Q: The target is a DUF1488 domain-containing protein from a Deltaproteobacteria bacterium.

Target sequence: MDVEFGADEWFDHQRRKIVWFSAVVDEKCIDCGISIEALADHFGAFHDNPLPAFRNHRERIREVAARLIRERRFEDDGTIVIRSADLLQH

Starting minibinder: MLLEVREKGRYSVFTFRFDGREVIITARLVRGRLFVAAAEARRGDEEIDLDDEDFRRAAREARRYLLQ

A: Nothing here is measured; all structures and outcomes are computed predictions.

Q: The first mutant changes binder Phe35 to Thr and Ala37 to Phe, both on strand 4. Phe35 rests against target Glu4, Phe5, Gly6, Ala23 and Val24, while Ala37 grazes Phe5 and Ala7. True or false: it would outperform the starting design.

A: False, it is predicted to underperform badly, with no reliable bound arrangement. Losing the broad contact of Phe35 is a plausible cause, but the two mutations can't be separated.

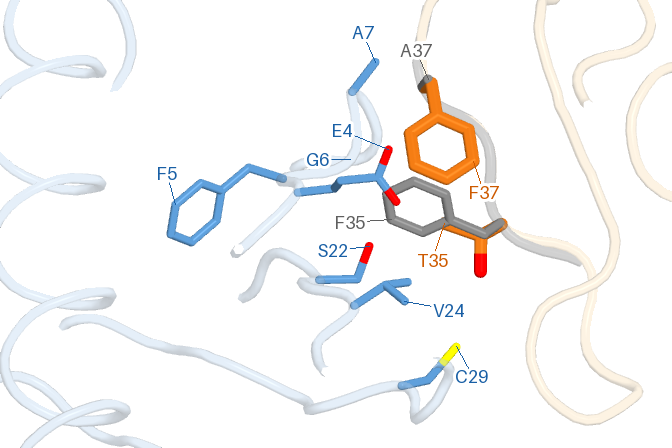
Phe35 to Thr and Ala37 to Phe, overlaid on the earlier pose, with old side chains gray, new ones orange and target residues, including Glu4, Phe5 and Val24, blue. Dashes in these pictures mark polar contacts in a single prediction; some don't hold up in repeat predictions, and the text doesn't count them.

Q: Binder Arg28, on strand 3, forms salt bridges with target Glu4 and Glu27. Phe35 covers the patch around Gly6, and Phe55, on helix 1, touches target Asp8. How's binding affected by Arg28 to Gln, Phe35 to Leu and Phe55 to Asp?

A: Very negatively, in the prediction, and no convincing complex emerges. Removing a positive charge and two rings while putting an acid near Asp8 could all contribute. The starting design remains the incumbent.

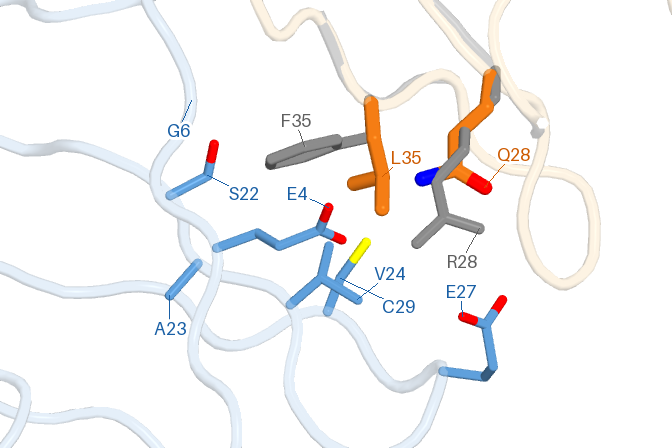
Phe35 to Leu and Arg28 to Gln, overlaid on the earlier pose beside target Glu4, Val24 and Glu27.

Q: Assume Leu34 to Pro is introduced on binder strand 4, where the leucine makes no lasting target contact. Is binding predicted to drop?

A: No, it's predicted to rise, and this mutant becomes the incumbent. Pro34 makes no lasting contact either. However, binder Asp52 and Arg63 gain salt bridges with target Arg55 and Asp8, respectively. Phe35 trades target Ala23 for Ser22, and binder Arg10 loses its bridge to Glu4. Proline restricts the backbone, so it may help indirectly by adjusting how the strand sits.

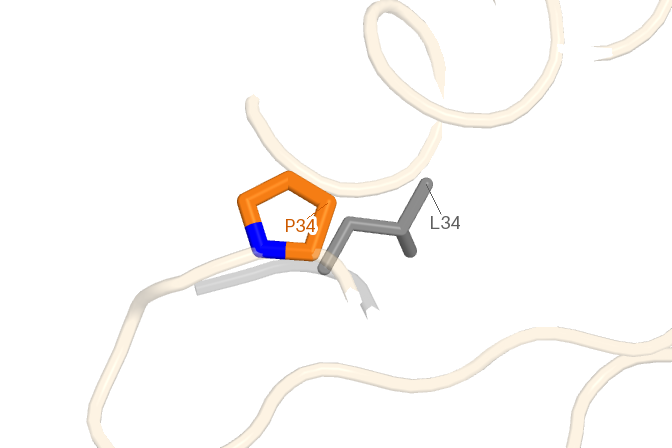
Leu34 to Pro, with no target residue near enough to be drawn.

Q: Binder Val30, on strand 3, nestles against target Val24, Glu27, Lys28 and Cys29. If Val30 to Phe were made, would binding suffer?

A: Yes, predicted binding would suffer severely. The binder can no longer be placed with confidence, which suggests the ring is too large for the space valine fills.

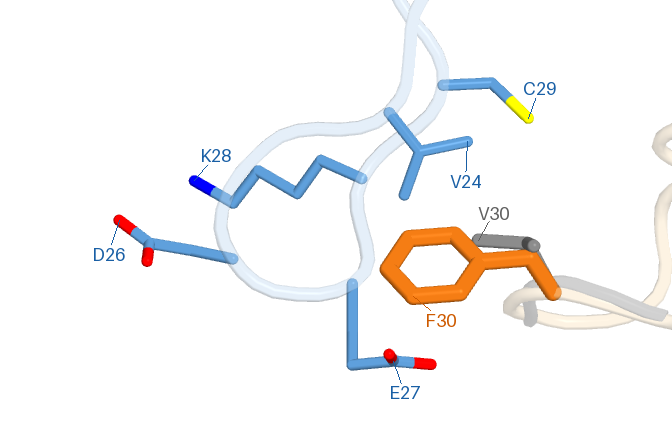
Val30 to Phe, overlaid on the earlier pose beside target Val24, Glu27, Lys28 and Cys29.

Q: Binder Arg31, in a loop, hydrogen bonds to the backbone of target Glu27 and touches Lys28. Val36, on strand 4, pairs its backbone with target Ala7, and Phe55 leans on Asp8. Any binding benefit from Arg31 to Tyr, Val36 to Thr and Phe55 to Lys?

A: None. The set is a predicted liability. Tyr31 merely lies against Glu27, while Thr36 keeps the backbone pairing. Lys55 bridges to Asp8 and bonds to the Ala7 backbone, but sits near the positive target Arg58. That repulsion and the lost loop hydrogen bond may outweigh the gains.

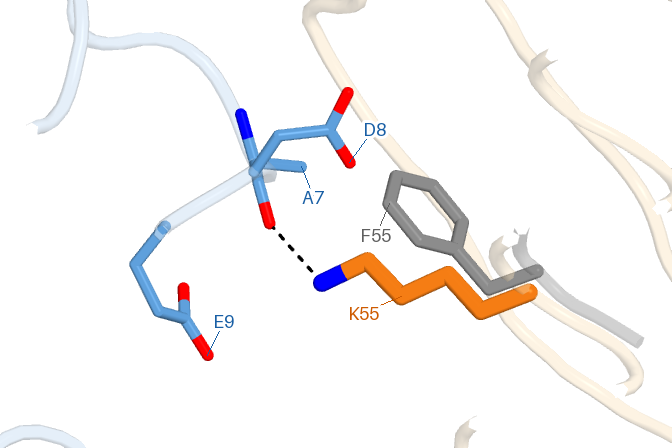
Phe55 to Lys, beside target Ala7, Asp8 and Glu9.

Q: Binder Tyr11, on strand 2, hydrogen bonds to target Glu4, and Val30 sits against Val24 and Glu27 through Cys29. True or false: Tyr11 to Lys with Val30 to Trp would outperform the incumbent.

A: False, it is predicted to fall far short, without a dependable binding position. Given the earlier phenylalanine result, crowding at position 30 is the likelier cause.

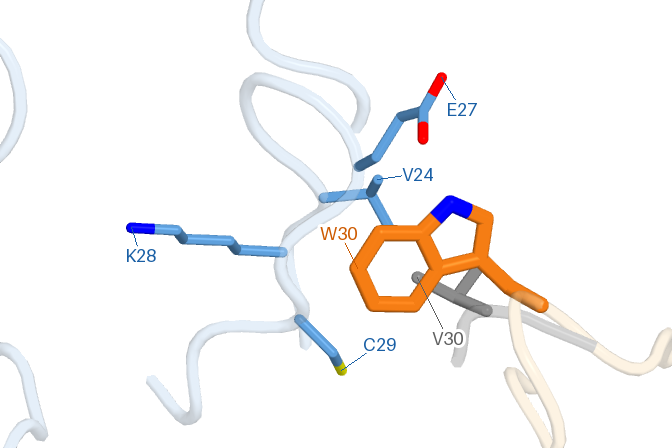
Val30 to Trp, beside target Val24, Glu27, Lys28 and Cys29.

Q: How's binding affected by Tyr11 to Lys with Phe55 to Tyr? The old binder residues hydrogen bond to target Glu4 and touch Asp8, respectively.

A: Positively, according to the prediction, so both join Pro34 in the incumbent. Lys11 forms a salt bridge with Glu4. Tyr55 lies against target Ala7 and Asp8 and hydrogen bonds to the latter, and Phe35 regains Ala23. Both new side chains suit acidic partners, though neither can be credited alone. Lys11 being tolerated here also points to Trp30 as the previous mutant's problem.

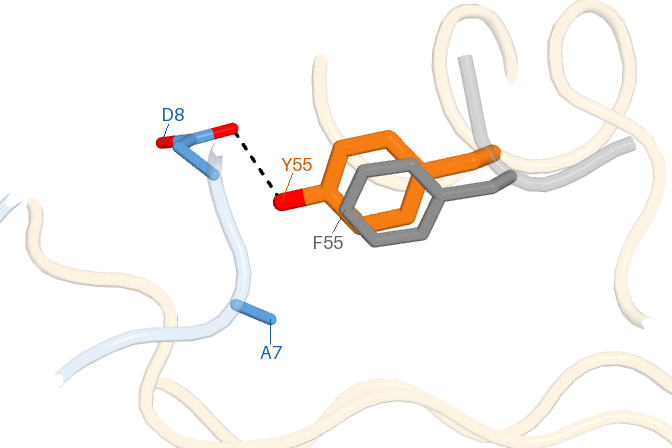
Phe55 to Tyr, beside target Ala7 and Asp8.

Q: Along binder helix 1, Tyr55 contacts target Ala7 and Asp8, Ala59 has no consistent partner, and Arg63 bridges to Asp8. Assume Tyr55 to His, Ala59 to Ser and Arg63 to Lys are introduced. Is binding predicted to drop?

A: No, it's predicted to rise, and all three are carried forward. His55 and Ser59 each hydrogen bond to Asp8, Lys63 preserves the salt bridge, and binder Val36 now touches Asp8 too. Spaced four apart, the three positions share a helix face. Surrounding one carboxylate with several polar partners probably explains their joint gain.

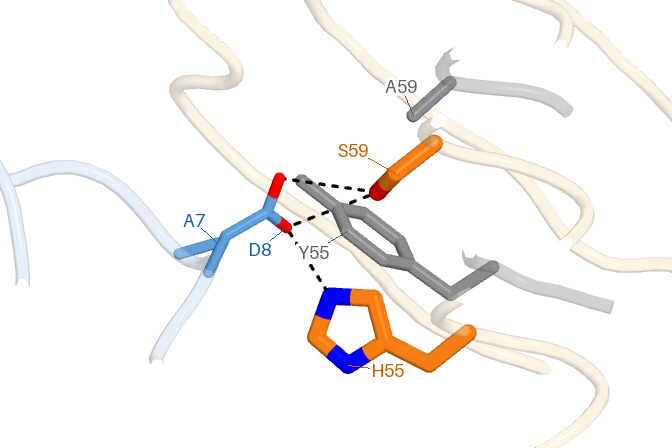
Tyr55 to His and Ala59 to Ser, beside target Ala7 and Asp8.

Q: Binder Phe35 now covers target Glu4 through Gly6 and Ser22 through Val24, while Ala38, on the same strand, just brushes Ala7. Any binding benefit from Phe35 to Met with Ala38 to Lys?

A: None. It's a major predicted liability. Met35 reaches only Glu4, Gly6 and Val24, and Lys38 still hardly meets Ala7. Binder His55 and Ser59 lose their bonds to Asp8, although His55 finds the Ala7 backbone and Arg28 picks up a bridge to Glu4. A flexible chain seems a poor substitute for the flat ring, but Lys38 may contribute.

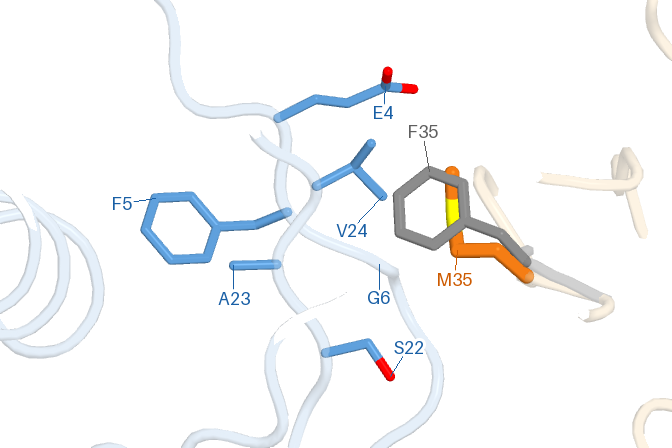
Phe35 to Met, beside target Glu4 through Gly6 and Ser22 through Val24.

Q: If binder Phe35 to Ile were made alone, replacing the ring over those two target stretches, would binding suffer?

A: Yes, modelled binding would suffer greatly. Ile35 touches target Val24 and Cys29, leaving the Glu4 to Gly6 loop. Binder Arg28 replaces Lys11 at Glu4, Val30 loses Lys28, and His55 switches from Asp8 to the Ala7 backbone. The branched side chain apparently cannot span the patch, however hydrophobic it is.

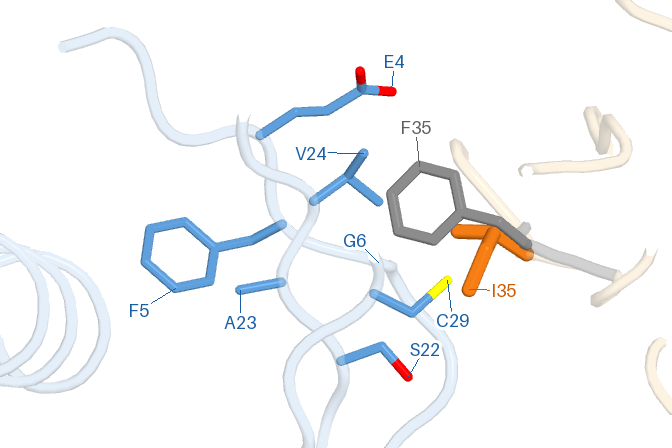
Phe35 to Ile, with target Glu4, Gly6, Val24 and Cys29 nearby.

Q: Near binder Phe35 and its broad patch, Ala37 lightly touches target Glu4, Phe5 and Ala7. True or false: Phe35 to Tyr with Ala37 to Tyr would outperform the incumbent.

A: False, it is expected to do far worse, and no trustworthy complex appears. Extra bulk at two positions on one face of the strand may keep it from settling against the target.

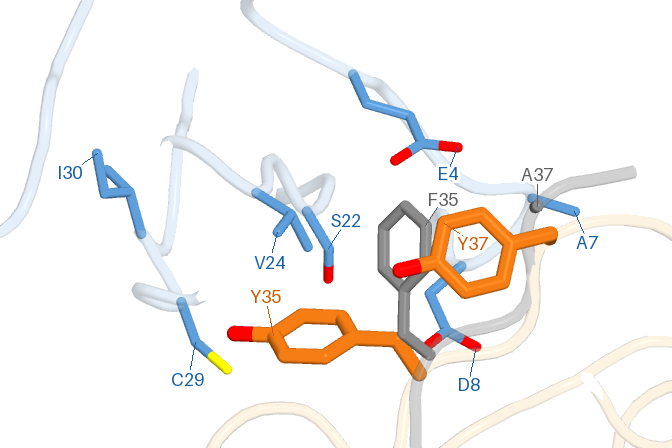
Phe35 to Tyr and Ala37 to Tyr, near target Glu4, Ala7, Ser22 and Val24.

Q: Binder Val36 shares a backbone hydrogen bond with target Ala7 and rests against Asp8. How's binding affected by Val36 to Tyr?

A: Negatively, by a wide predicted margin. The backbone bond survives, but Tyr36 loses the Asp8 contact, and binder His55, Ser59 and Lys63 all lose their bonds to that aspartate. The large ring likely disrupts the helix's approach.

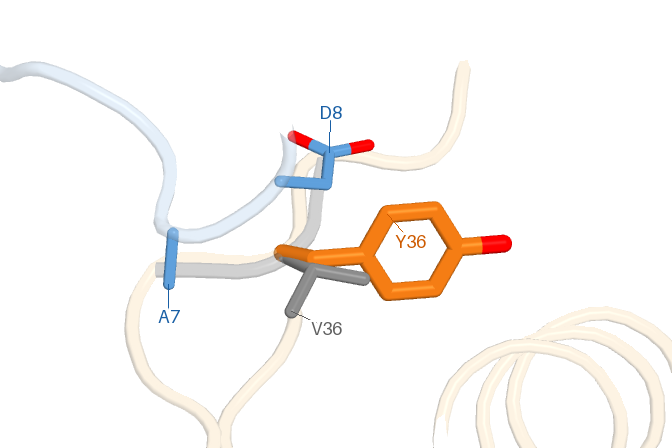
Val36 to Tyr, beside target Ala7 and Asp8.

Q: Assume binder Phe35 to Asp is introduced, where the ring meets target Glu4, Val24 and their neighbours. Is binding predicted to drop?

A: Yes, it's predicted to drop steeply, leaving the binder's placement uncertain. Aspartate probably covers too little surface while bringing a negative charge close to Glu4.

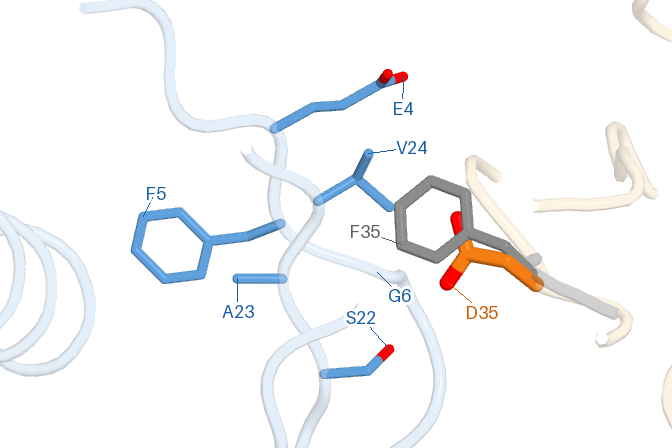
Phe35 to Asp, overlaid on the earlier pose near target Glu4, Phe5, Gly6 and Val24.

Q: If Phe35 to Leu were made by itself, over that same target patch, would binding suffer?

A: Yes, computed binding would suffer heavily. Leu35 retains only target Gly6 and Val24. Binder Lys11 yields Glu4 to Arg28, and His55 and Ser59 release Asp8, with His55 turning to the Ala7 backbone. The smaller footprint seems to unsettle the surrounding polar contacts too.

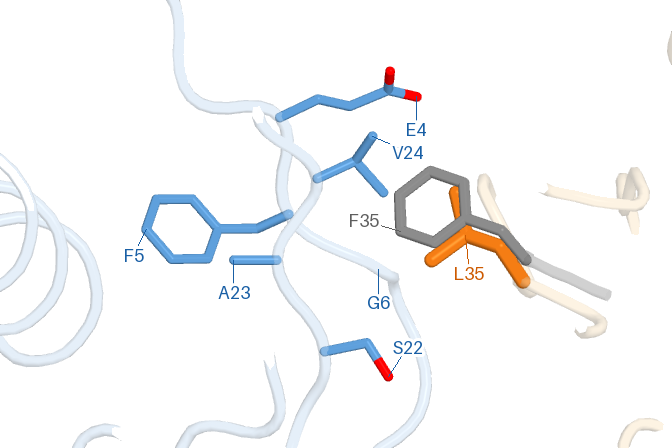
Phe35 to Leu, beside target Glu4 through Gly6 and Ser22 through Val24.

Q: Any binding benefit from Phe35 to Tyr alone? It adds a hydroxyl to the binder ring lying across the target's loop and strand.

A: None. It's a large predicted liability. Tyr35 keeps most of the packing, swaps target Ala23 for Cys29, and hydrogen bonds to Glu4 and the Phe5 and Gly6 backbone. Binder His55 gains a bond to Ala7, while Lys11 loses its bridge to Glu4. These contacts don't explain so large a drop, though stripping water from the hydroxyl may be costly.

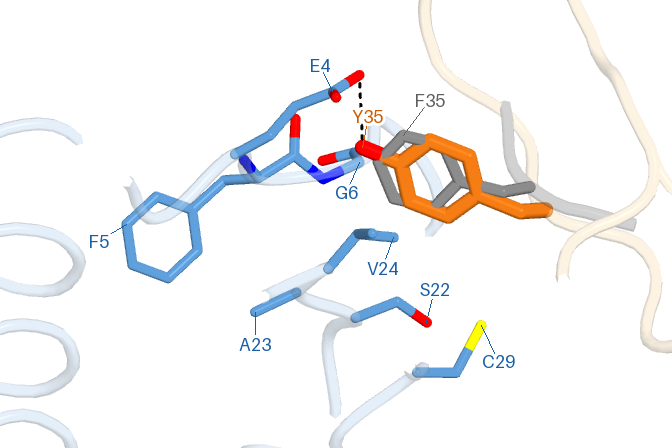
Phe35 to Tyr, near target Glu4, Phe5, Gly6 and Cys29.

Q: Binder Val30 contacts target Val24 and Glu27 through Cys29, Ala37 skims Glu4, Phe5 and Ala7, and His55 bonds to Asp8. True or false: Val30 to Ile, Ala37 to Leu and His55 to Val together would outperform the incumbent.

A: False, the mutant is predicted to be much weaker, with no credible docked arrangement. It enlarges two small residues and removes a hydrogen bond partner, and any of these might be responsible.

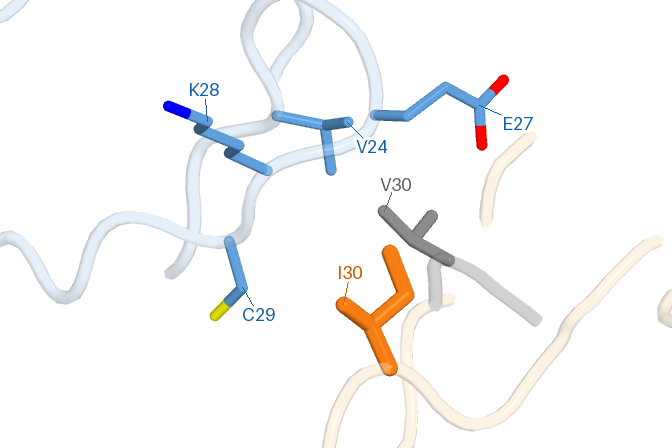
Val30 to Ile, beside target Val24, Glu27, Lys28 and Cys29.

Q: Which design comes out best overall?

A: The one carrying Tyr11 to Lys, Leu34 to Pro, Phe55 to His, Ala59 to Ser and Arg63 to Lys. It is predicted to bind far better than the start, with a confidently modelled interface.

Final sequence: MLLEVREKGRKSVFTFRFDGREVIITARLVRGRPFVAAAEARRGDEEIDLDDEDHRRASREAKRYLLQ

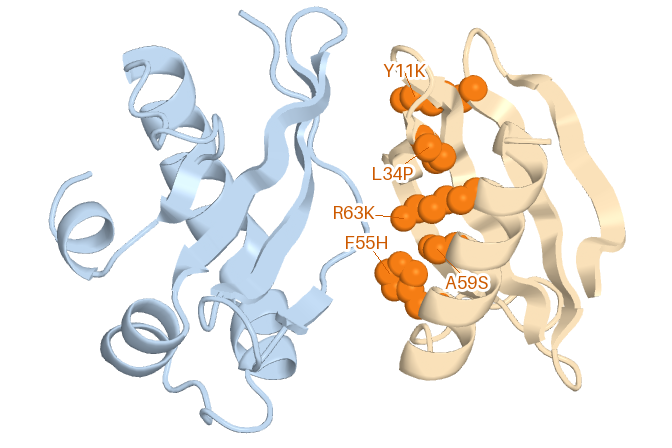
The final complex, with the target pale blue, the binder pale orange and side chains that differ from the start as orange spheres.

Q: What does this target want from a binder?

A: The predictions favor a closely fitted hydrophobic centre: binder Phe35 across target Glu4 through Gly6 and Ser22 through Val24, a compact Val30 beside it, and Val36 pairing its backbone with target Ala7. Pro34 appears to help indirectly.

Around that centre, they favor complementary charges and hydrogen bonds. Binder Lys11 meets target Glu4, Arg10 and Arg28 meet Glu27, Arg31 holds the Glu27 backbone, Arg33 meets Asp31, and Asp52 meets Arg55. On the binder helix, His55, Ser59 and Lys63 converge on target Asp8.

They argue against replacing Phe35, even with leucine or tyrosine, and against aromatic bulk at binder positions 30 and 36. Keeping Ala37 small looks prudent too, although larger residues there appear only alongside other mutations.